# Reshaping a nanobody against a hydrogenase expression/formation protein

The surface this nanobody covers combines a helix bearing acidic and hydrophobic side chains with a neighbouring stretch containing methionines, an aspartate and a tryptophan. It belongs to a hydrogenase expression/formation protein from Betaproteobacteria. All structures and binding effects described here are computed, and none has been measured.

Target sequence: MPDDLDEREAPLVRRLATLHGCAWVDGASHDDFVARAGDQVLFFTGDTVRFPECLDVAVVLPELQRAFPGRFGVGVVRRGDEDAIARRWGSQRWPSLVFVRDGQYVGTLSGMMDWTDYLARVAALLDTPASRPPIPLMGAQSASACH

Starting nanobody: EVQLLESGGGLVQAGDSLRLSCAASGRTSDIILNGWFRQAPGKEREFVAAILPLSGITYYADSVKGRFTISRDNAKNTVYLQMNSLKPEDTAIYYCAADKRFLVSLRSRPESWKYWGQGTQVTVSS

Predicted starting complex, target first:
Amino acid sequence: MPDDLDEREAPLVRRLATLHGCAWVDGASHDDFVARAGDQVLFFTGDTVRFPECLDVAVVLPELQRAFPGRFGVGVVRRGDEDAIARRWGSQRWPSLVFVRDGQYVGTLSGMMDWTDYLARVAALLDTPASRPPIPLMGAQSASACH
Amino acid sequence: EVQLLESGGGLVQAGDSLRLSCAASGRTSDIILNGWFRQAPGKEREFVAAILPLSGITYYADSVKGRFTISRDNAKNTVYLQMNSLKPEDTAIYYCAADKRFLVSLRSRPESWKYWGQGTQVTVSS
């Protein structure tokens, strides 16, 4: 049972780890997680207290696991480490799903979209060759928000 | 262009069971969130239950937990609400609802759902 609850990590987010086979990812575990063979997805939740709609990505992830069984692992980034980990992957908008393959950047899905859009874009990313992330822009950070 | 049609309502006695059905037609492949609301006389429409068809994850209002079960038959594009141990307080018009987005964080807000059925009356006599 985890003993370091963060109020910014809603029950829907915690359920990803307890019920849906997702790993928690923090600064210490990040390198081991992304080095796992195959496709891995980092989930950046954003500020779900101020923008509860950001939690809806936490709801979509188990549906995507079901739609693409065995095709990717999921790592939920701890709220305290989101900024540092996002900078390593060039993620600037949250909530977001950062796709990594064998340690290399594949692509990012940011924000909320319709279900059929999720299906099409995830399928495309699982087929996309890996590439380096863009260099982050200094000073472009803003408050986390859906859209 | 999604149409929802409820059925299965009726008059029952307290303690009885009833199963509501909601058949979806039209562009149903866009729908990922299904739910039920109810509206008692003189009250606002309130959330009852929701389901995510692929994972099977469900959500319930506290007032119905343990008594009601939402389920879905994906082959028939039909959502069910099994209502057990009915009470007079469950008397209401029951509405099927659906959306193409994952709005579970706002599920208790009727205005956040795009598609609605016309409702089916459930009356529970004491």
């Amino acid at each position: 049972m985890p003993d370091d609850l963060d109020e910014r990590e809603a029950p829907l987010v915690r359920r990803l780890a307890t019920l849906h086979g997702c790993a928690w990812v923090d600064g210490a575990s990040h390198d081991d997680f992304v080095a796992r063979a195959g496709d891995q997805v980092l989930f950046f939740t954003g500020d779900t207290v101020r923008f509860p709609e950001c939690l809806d990505v936490a709801v979509v992830l188990p549906e995507l696991q079901r739609a693409f069984p065995g095709r990717f692992g999921v790592g939920v980034v701890r709220r305290g480490d989101e900024d540092a980990i996002a900078r390593r992957w060039g993620s600037q908008r949250w909530p977001s799903l950062v796709f990594v393959r064998d340690g290399q950047y594949v692509g990012t899905l940011s924000g909320m979209m319709d279900w059929t859009d999720y299906l099409a874009r995830v399928a495309a990313l699982l087929d996309t060759p890996a590439s380096r992330p863009p260099i982050p822009l200094m000073g472009a950070q803003s408050a986390s928000a859906c859209h | 262009e999604v149409q929802l049609l409820e059925s299965g309502g009726g008059l029952v006695q307290a303690g009885d069971s009833l199963r509501l059905s909601c058949a979806a037609s039209g562009r149903t492949s866009d729908i990922i969130l299904n739910g039920w609301f109810r509206q008692a006389p003189g009250k606002e429409r309130e959330f009852v239950a929701a389901i995510l068809p692929l994972s099977g994850i469900t959500y319930y209002a506290d007032s119905v937990k343990g008594r009601f079960t939402i389920s879905r038959d994906n082959a028939k594009n039909t959502v069910y609400l099994q209502m057990n141990s009915l009470k007079p307080e469950d008397t209401a018009i029951y509405y099927c609802a659906a959306d193409k987005r994952f709005l579970v964080s706002l599920r208790s807000r009727p205005e956040s759902w795009k598609y609605w059925g016309q409702g089916t009356q459930v009356t529970v006599s004491s």

Residues are numbered sequentially along each chain, without an antibody numbering scheme. Every change is in the binder, and each mutant is built on and compared with the current lead, the best design so far.

Initially, CDR3 residue F102 rests against target V59, V60, E63 and W115. The binder's K100 and R101 lie against target D114, while its V104 and S105 hydrogen-bond to target D56. From CDR2, L54 and S55 meet target E63, and from CDR1, I32 touches target W115.

## P53->V/L103->F

This mutant is about level with the starting design by the score and is set aside. Neither proline nor valine at CDR2 position 53 keeps hold of the target. In CDR3, F103 leans on target D56, which leucine only grazed, but the added contact brings no evident benefit.

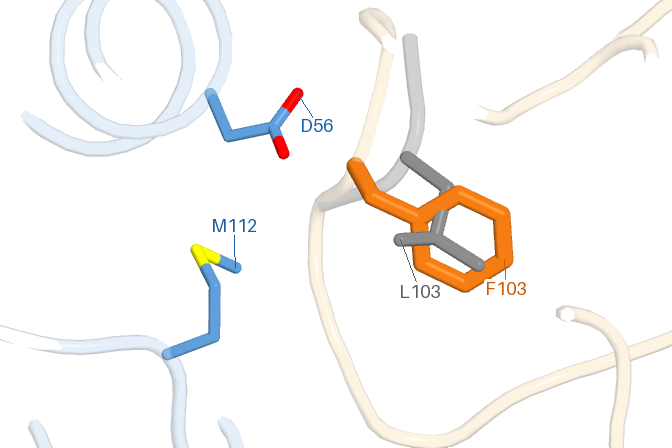
L103->F beside target D56 and M112, with the old side chain gray, the new one orange and target residues blue. Throughout, dashed lines are the polar contacts of just the one model drawn; the text counts only contacts that most of the models share.

## L52->K/R101->N

The modelled interface deteriorates sharply. In the current lead, CDR2 residue L52 brushes target V59 and R101 lies against target D114. The mutant cannot be placed reliably, so contacts offer no explanation, though removing a positive charge beside an aspartate is a plausible cost.

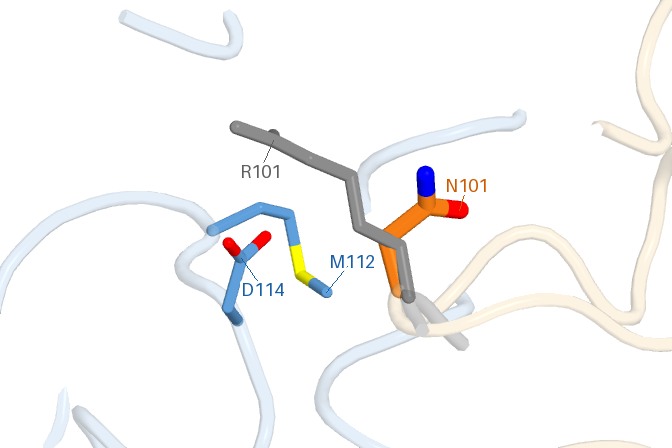
R101->N near target M112 and D114, with the mutant laid onto the earlier pose.

## L54->F/F102->Y

The pair is expected to give a weaker binder. Both original side chains touch target E63 and W115, and both replacements are larger. Crowding is possible, but with no trustworthy pose that remains a guess.

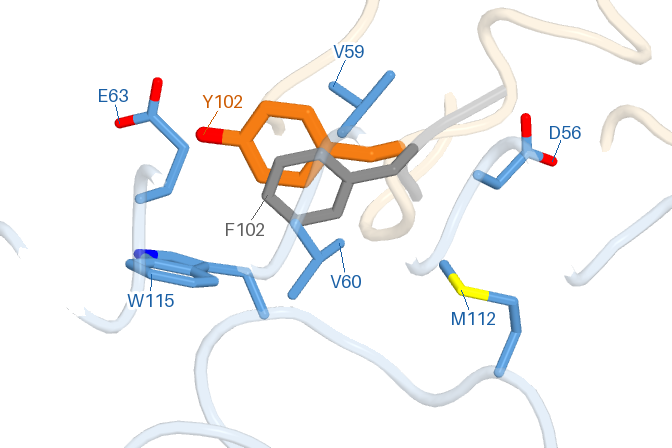
F102->Y among target V59, V60, E63 and W115.

## F102->I/L103->H

The modelled interface improves greatly, and this mutant becomes the current lead. I102 keeps the contacts with target V59 and V60 but gives up the ring's reach to E63 and W115. H103, like the leucine before it, only skims target D56.

Nearby, binder I32 reaches target E63, R101 reaches target M113, and L54 trades target W115 for A67. A compact, branched side chain may let the loops settle more closely, although the two changes share the credit.

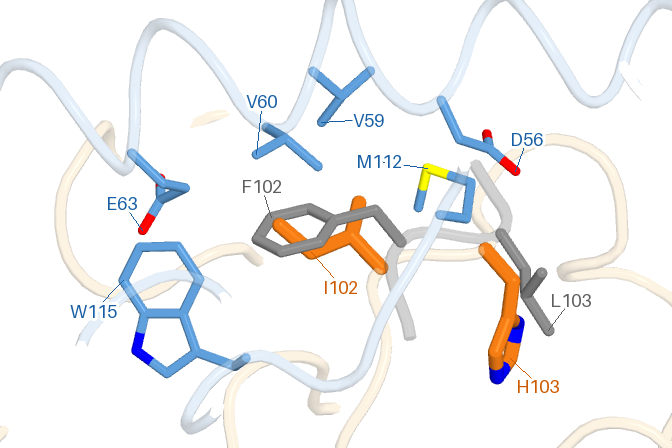
F102->I and L103->H with target D56, V59, V60 and W115.

## I102->R

Arginine here is predicted to make a much weaker binder. It still touches target V59 but loses V60, and binder S105 loses its hydrogen bonds to target D56, although H103 gains one. Despite the acids nearby, this spot appears to suit a nonpolar side chain better than a long, charged one.

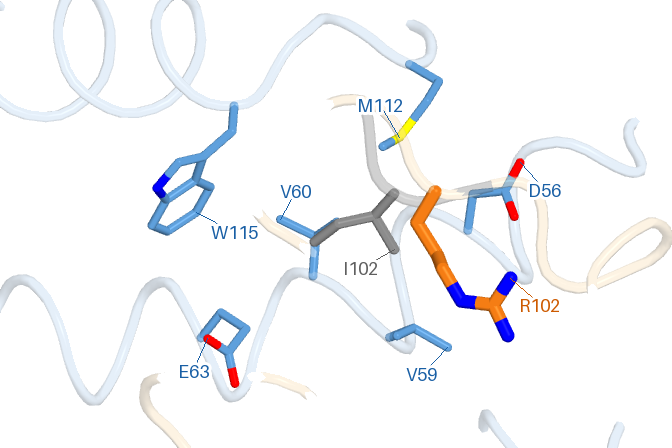
I102->R near target D56, V59, V60 and E63.

## D30->S

This CDR1 change is superior by the score and is carried forward. Aspartate pressed against target T116, whereas serine only lightly touches T116 and W115. Binder I102 gains contact with target D56, while S105 loses a hydrogen bond to it. The contacts do not clearly explain the gain, but shedding a negative charge near an acidic surface may help.

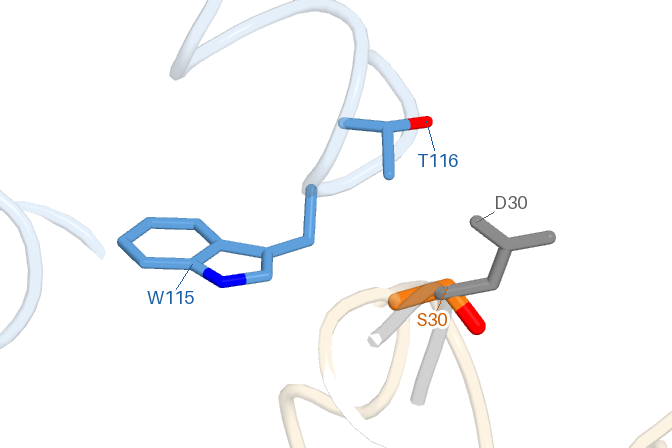
D30->S beside target W115 and T116.

## P53->R/S105->Y

The modelled interface is essentially unchanged in quality, so the current lead stays. R53 remains as marginal to target E63 as proline was. Where serine now only grazes target D56, Y105 bonds to it through the backbone and spreads over target P52 and E53. Covering more surface does not guarantee a gain.

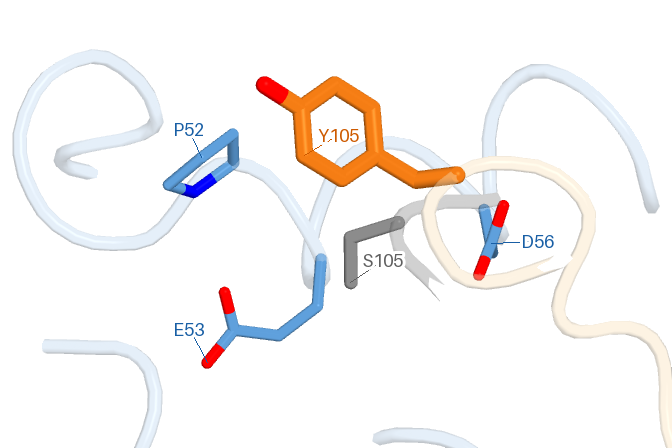
S105->Y with target P52, E53 and D56.

## I32->P/H103->I

The mutant is comparable by the score and is not kept. P32 retains target W115 but releases E63, and I103 settles against target D56 and M112, which is more contact than histidine made. Meanwhile, binder R101 loses the salt bridge it makes with target D114 in the current lead, so gains and losses may cancel.

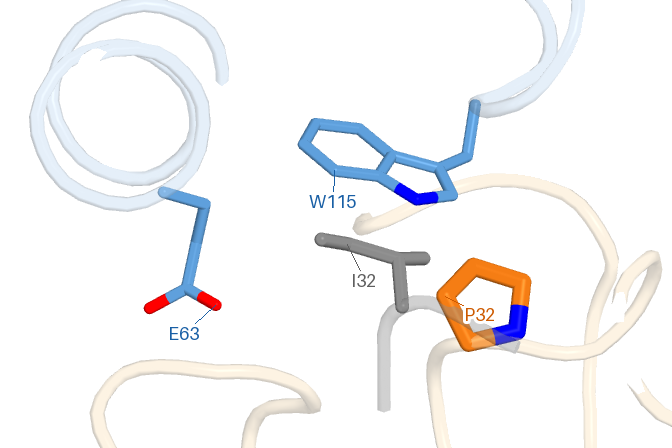
I32->P beside target E63 and W115.

## L52->W/R101->W

A far weaker binder is expected. W52 touches target V59 and E63, just as leucine does. W101 lies against target M112 and D114 but loses M113 and the salt bridge. An indole cannot replace arginine's charge, a likely cost, though the extra bulk at 52 may also matter.

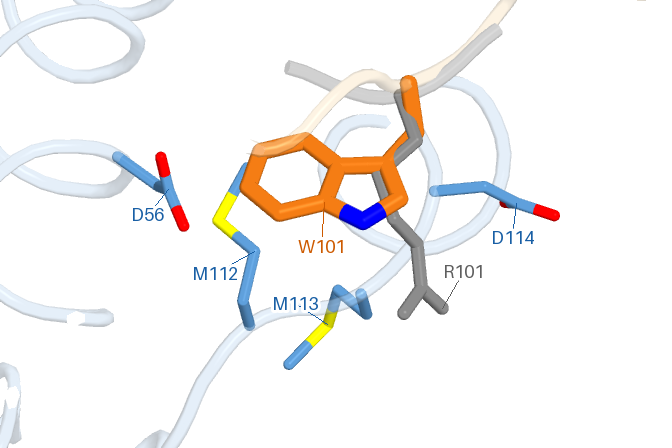
R101->W with target M112, M113 and D114.

## I102->K/S105->G

The result is markedly inferior by the score. K102 forms a salt bridge with target D56 but abandons V60 and M112, while G105 loses even serine's light contact. As with arginine at 102, a positive charge seems a poor exchange for hydrophobic packing, although the glycine may add to the loss.

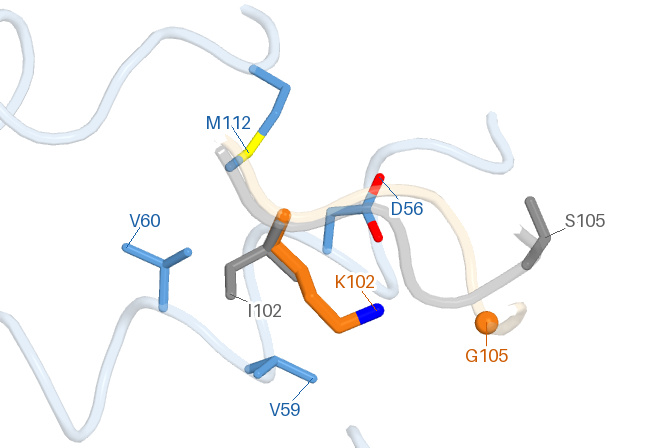
I102->K and S105->G with target D56, V59, V60 and M112.

## L54->K/I102->Y

Here the modelled interface deteriorates severely. Y102 spans target V59, V60, E63 and W115, as the original phenylalanine did. K54 shifts toward target W115, giving up leucine's backbone hydrogen bond to E63 and its packing against R66 and A67. Binder L52 also lets go of the helix. The ring may displace CDR2, or lysine may sit poorly near the target's arginine.

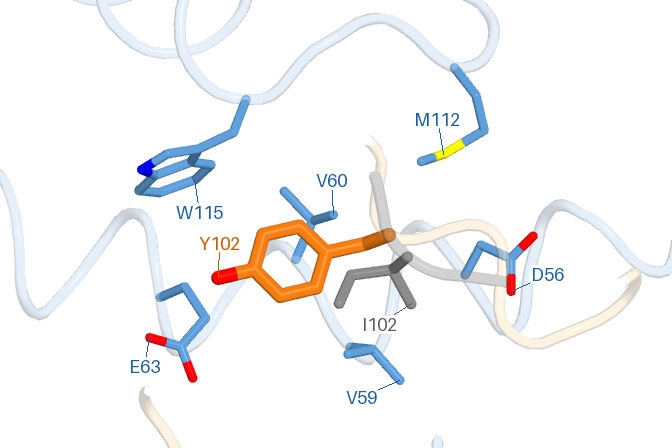
I102->Y among target V59, V60, E63 and W115.

## I32->F/S55->N

This combination is expected to bind much more weakly. The pose shifts, with F32 keeping target W115 but exchanging E63 for V59 and V60. N55 still hydrogen-bonds to target E63, yet the backbone bonds from binder positions 54 and 55 are gone. The larger side chains appear to unseat CDR2.

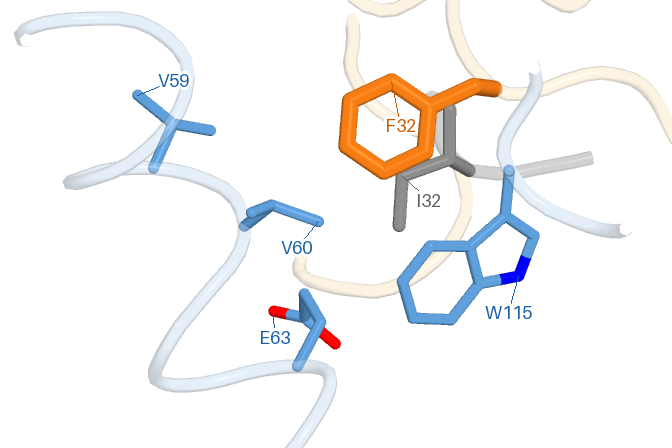
I32->F with target V59, V60, E63 and W115.

## I32->P/S105->T

The modelled interface improves, making this the current lead. P32 again keeps target W115 and releases E63. Where serine barely reached target D56, T105 hydrogen-bonds to it through both backbone and side chain, and also packs against target L55.

Threonine offers a hydroxyl together with a methyl group, which suits an acid next to a leucine. Since P32 appeared earlier without a net gain, T105 is the likelier contributor, but neither change is tested alone.

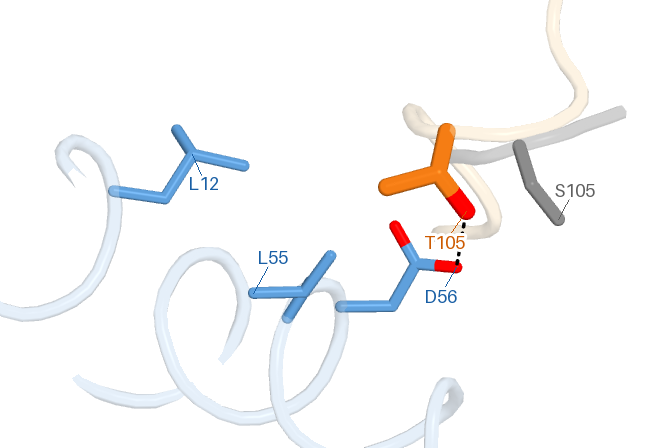
S105->T beside target L12, L55 and D56.

## D99->A

The mutant is expected to bind about as well as the current lead and is not adopted. Neither side chain at this CDR3 position makes lasting contact with the target. Binder K100 gains a salt bridge with target D114, while CDR2 loses some of its hold on V59 and E63, perhaps offsetting it.

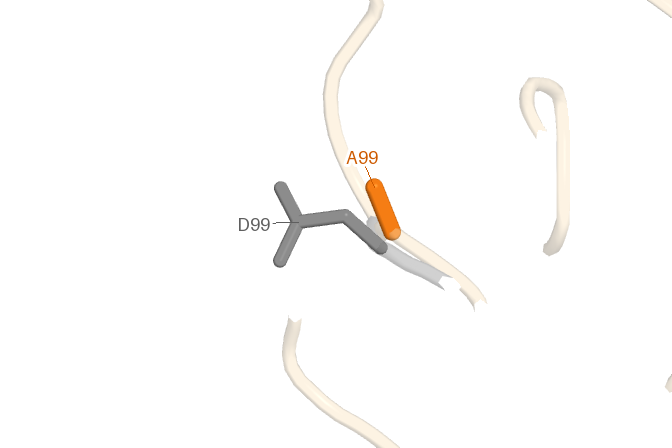
D99->A, with no target residue close enough to be drawn.

## S55->F/R101->Y

These changes are strongly inferior by the score. F55 reaches target H20 and keeps its backbone bond to E63, but loses serine's side-chain bond and its contact with R66. Y101 stays against target M113 and D114, without M112 or the salt bridge. Each ring removes a polar interaction with an acid, and either loss could be responsible.

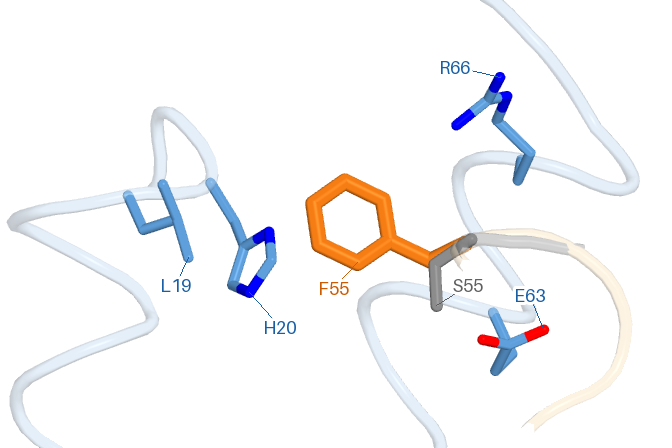
S55->F near target L19, H20, E63 and R66.

## S30->G/V104->R

The prediction is a weaker binder. G30, like serine, only brushes target T116. R104 gives up valine's contact with target V59, instead touching L55, bonding to the P52 backbone and forming a salt bridge with D56. Binder T105 loses its bonds to target D56 and its contact with L55, suggesting that arginine competes with its neighbour for the same partners.

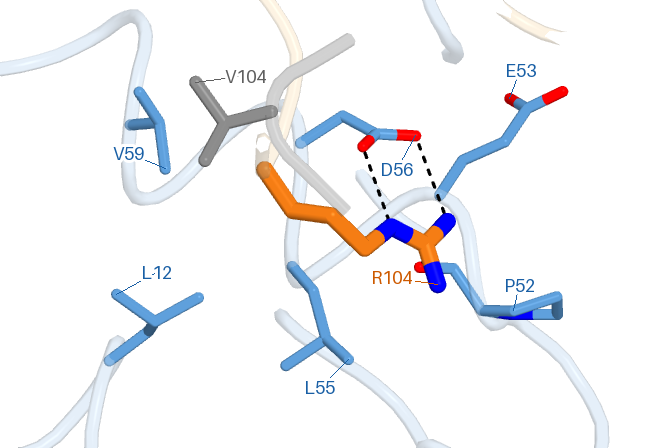
V104->R with target P52, L55, D56 and V59.

## L52->H/R101->W

The modelled interface deteriorates drastically. The changes remove the leucine lying on target V59 and E63 and the arginine paired with target D114. No reliable pose emerges to show what replaces those contacts. Every mutant lacking R101 fares badly, though each also carries a CDR2 change.

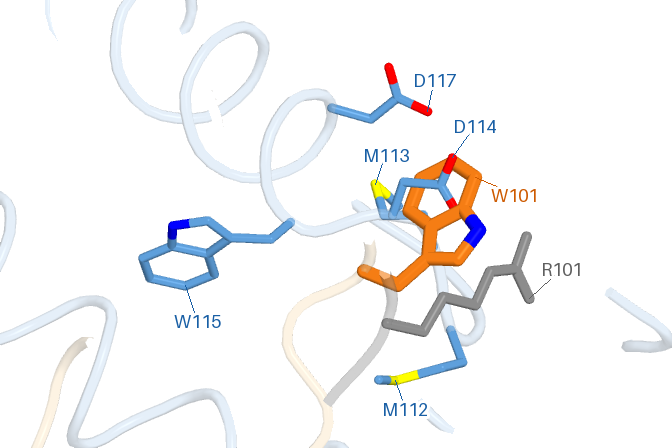
R101->W near target M112, M113, D114 and W115, with the mutant laid onto the earlier pose.

## P53->L

This mutant is roughly equal by the score, and the current lead stands. Proline rests against target E63, while leucine scarcely reaches it. Contact with target V59 passes from binder L52 to I102. Together with the valine and arginine results, this suggests that position 53 is tolerant.

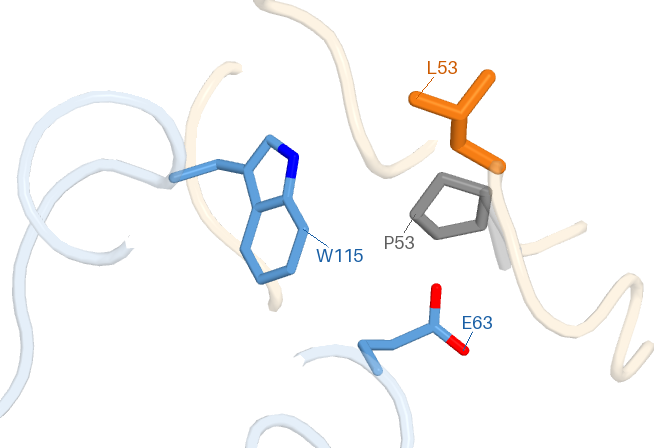
P53->L beside target E63 and W115.

## The resulting design

The best design carries D30->S/I32->P/F102->I/L103->H/S105->T. It is far superior to the start by the score, and its interface is predicted with confidence.

Final nanobody: EVQLLESGGGLVQAGDSLRLSCAASGRTSSIPLNGWFRQAPGKEREFVAAILPLSGITYYADSVKGRFTISRDNAKNTVYLQMNSLKPEDTAIYYCAADKRIHVTLRSRPESWKYWGQGTQVTVSS

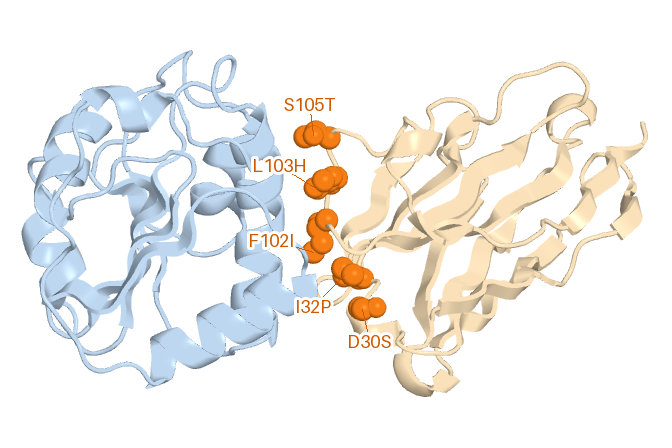
The final complex, with the target pale blue, the binder pale orange and side chains that differ from the start shown as orange spheres.

## What this target wants from a binder

The predictions favor a compact, branched hydrophobic residue at binder position 102, facing the target patch around V60 and W115. Beside it, they favor arginine at 101 to pair with target D114 and lie along M112 and M113, with K100 bonding backbone to backbone with target W115. Valine at 104 and threonine at 105 hold target D56 while covering V59 and L55.

In CDR2, the modelled interface rests on leucines at 52 and 54 and a small hydroxyl side chain at 55, gathered around target E63. In CDR1, serine is preferred to aspartate at 30, and proline at 32 fits against target W115. Binder positions 53, 99 and 103 appear more forgiving.

The predictions argue against positive charge at 102 and, on evidence from paired changes, against replacing R101, putting arginine at 104, or placing aromatic rings at 32, 52, 54, 55 or 102. On this acidic surface, a new salt bridge does not appear to repay the loss of close packing or existing hydrogen bonds.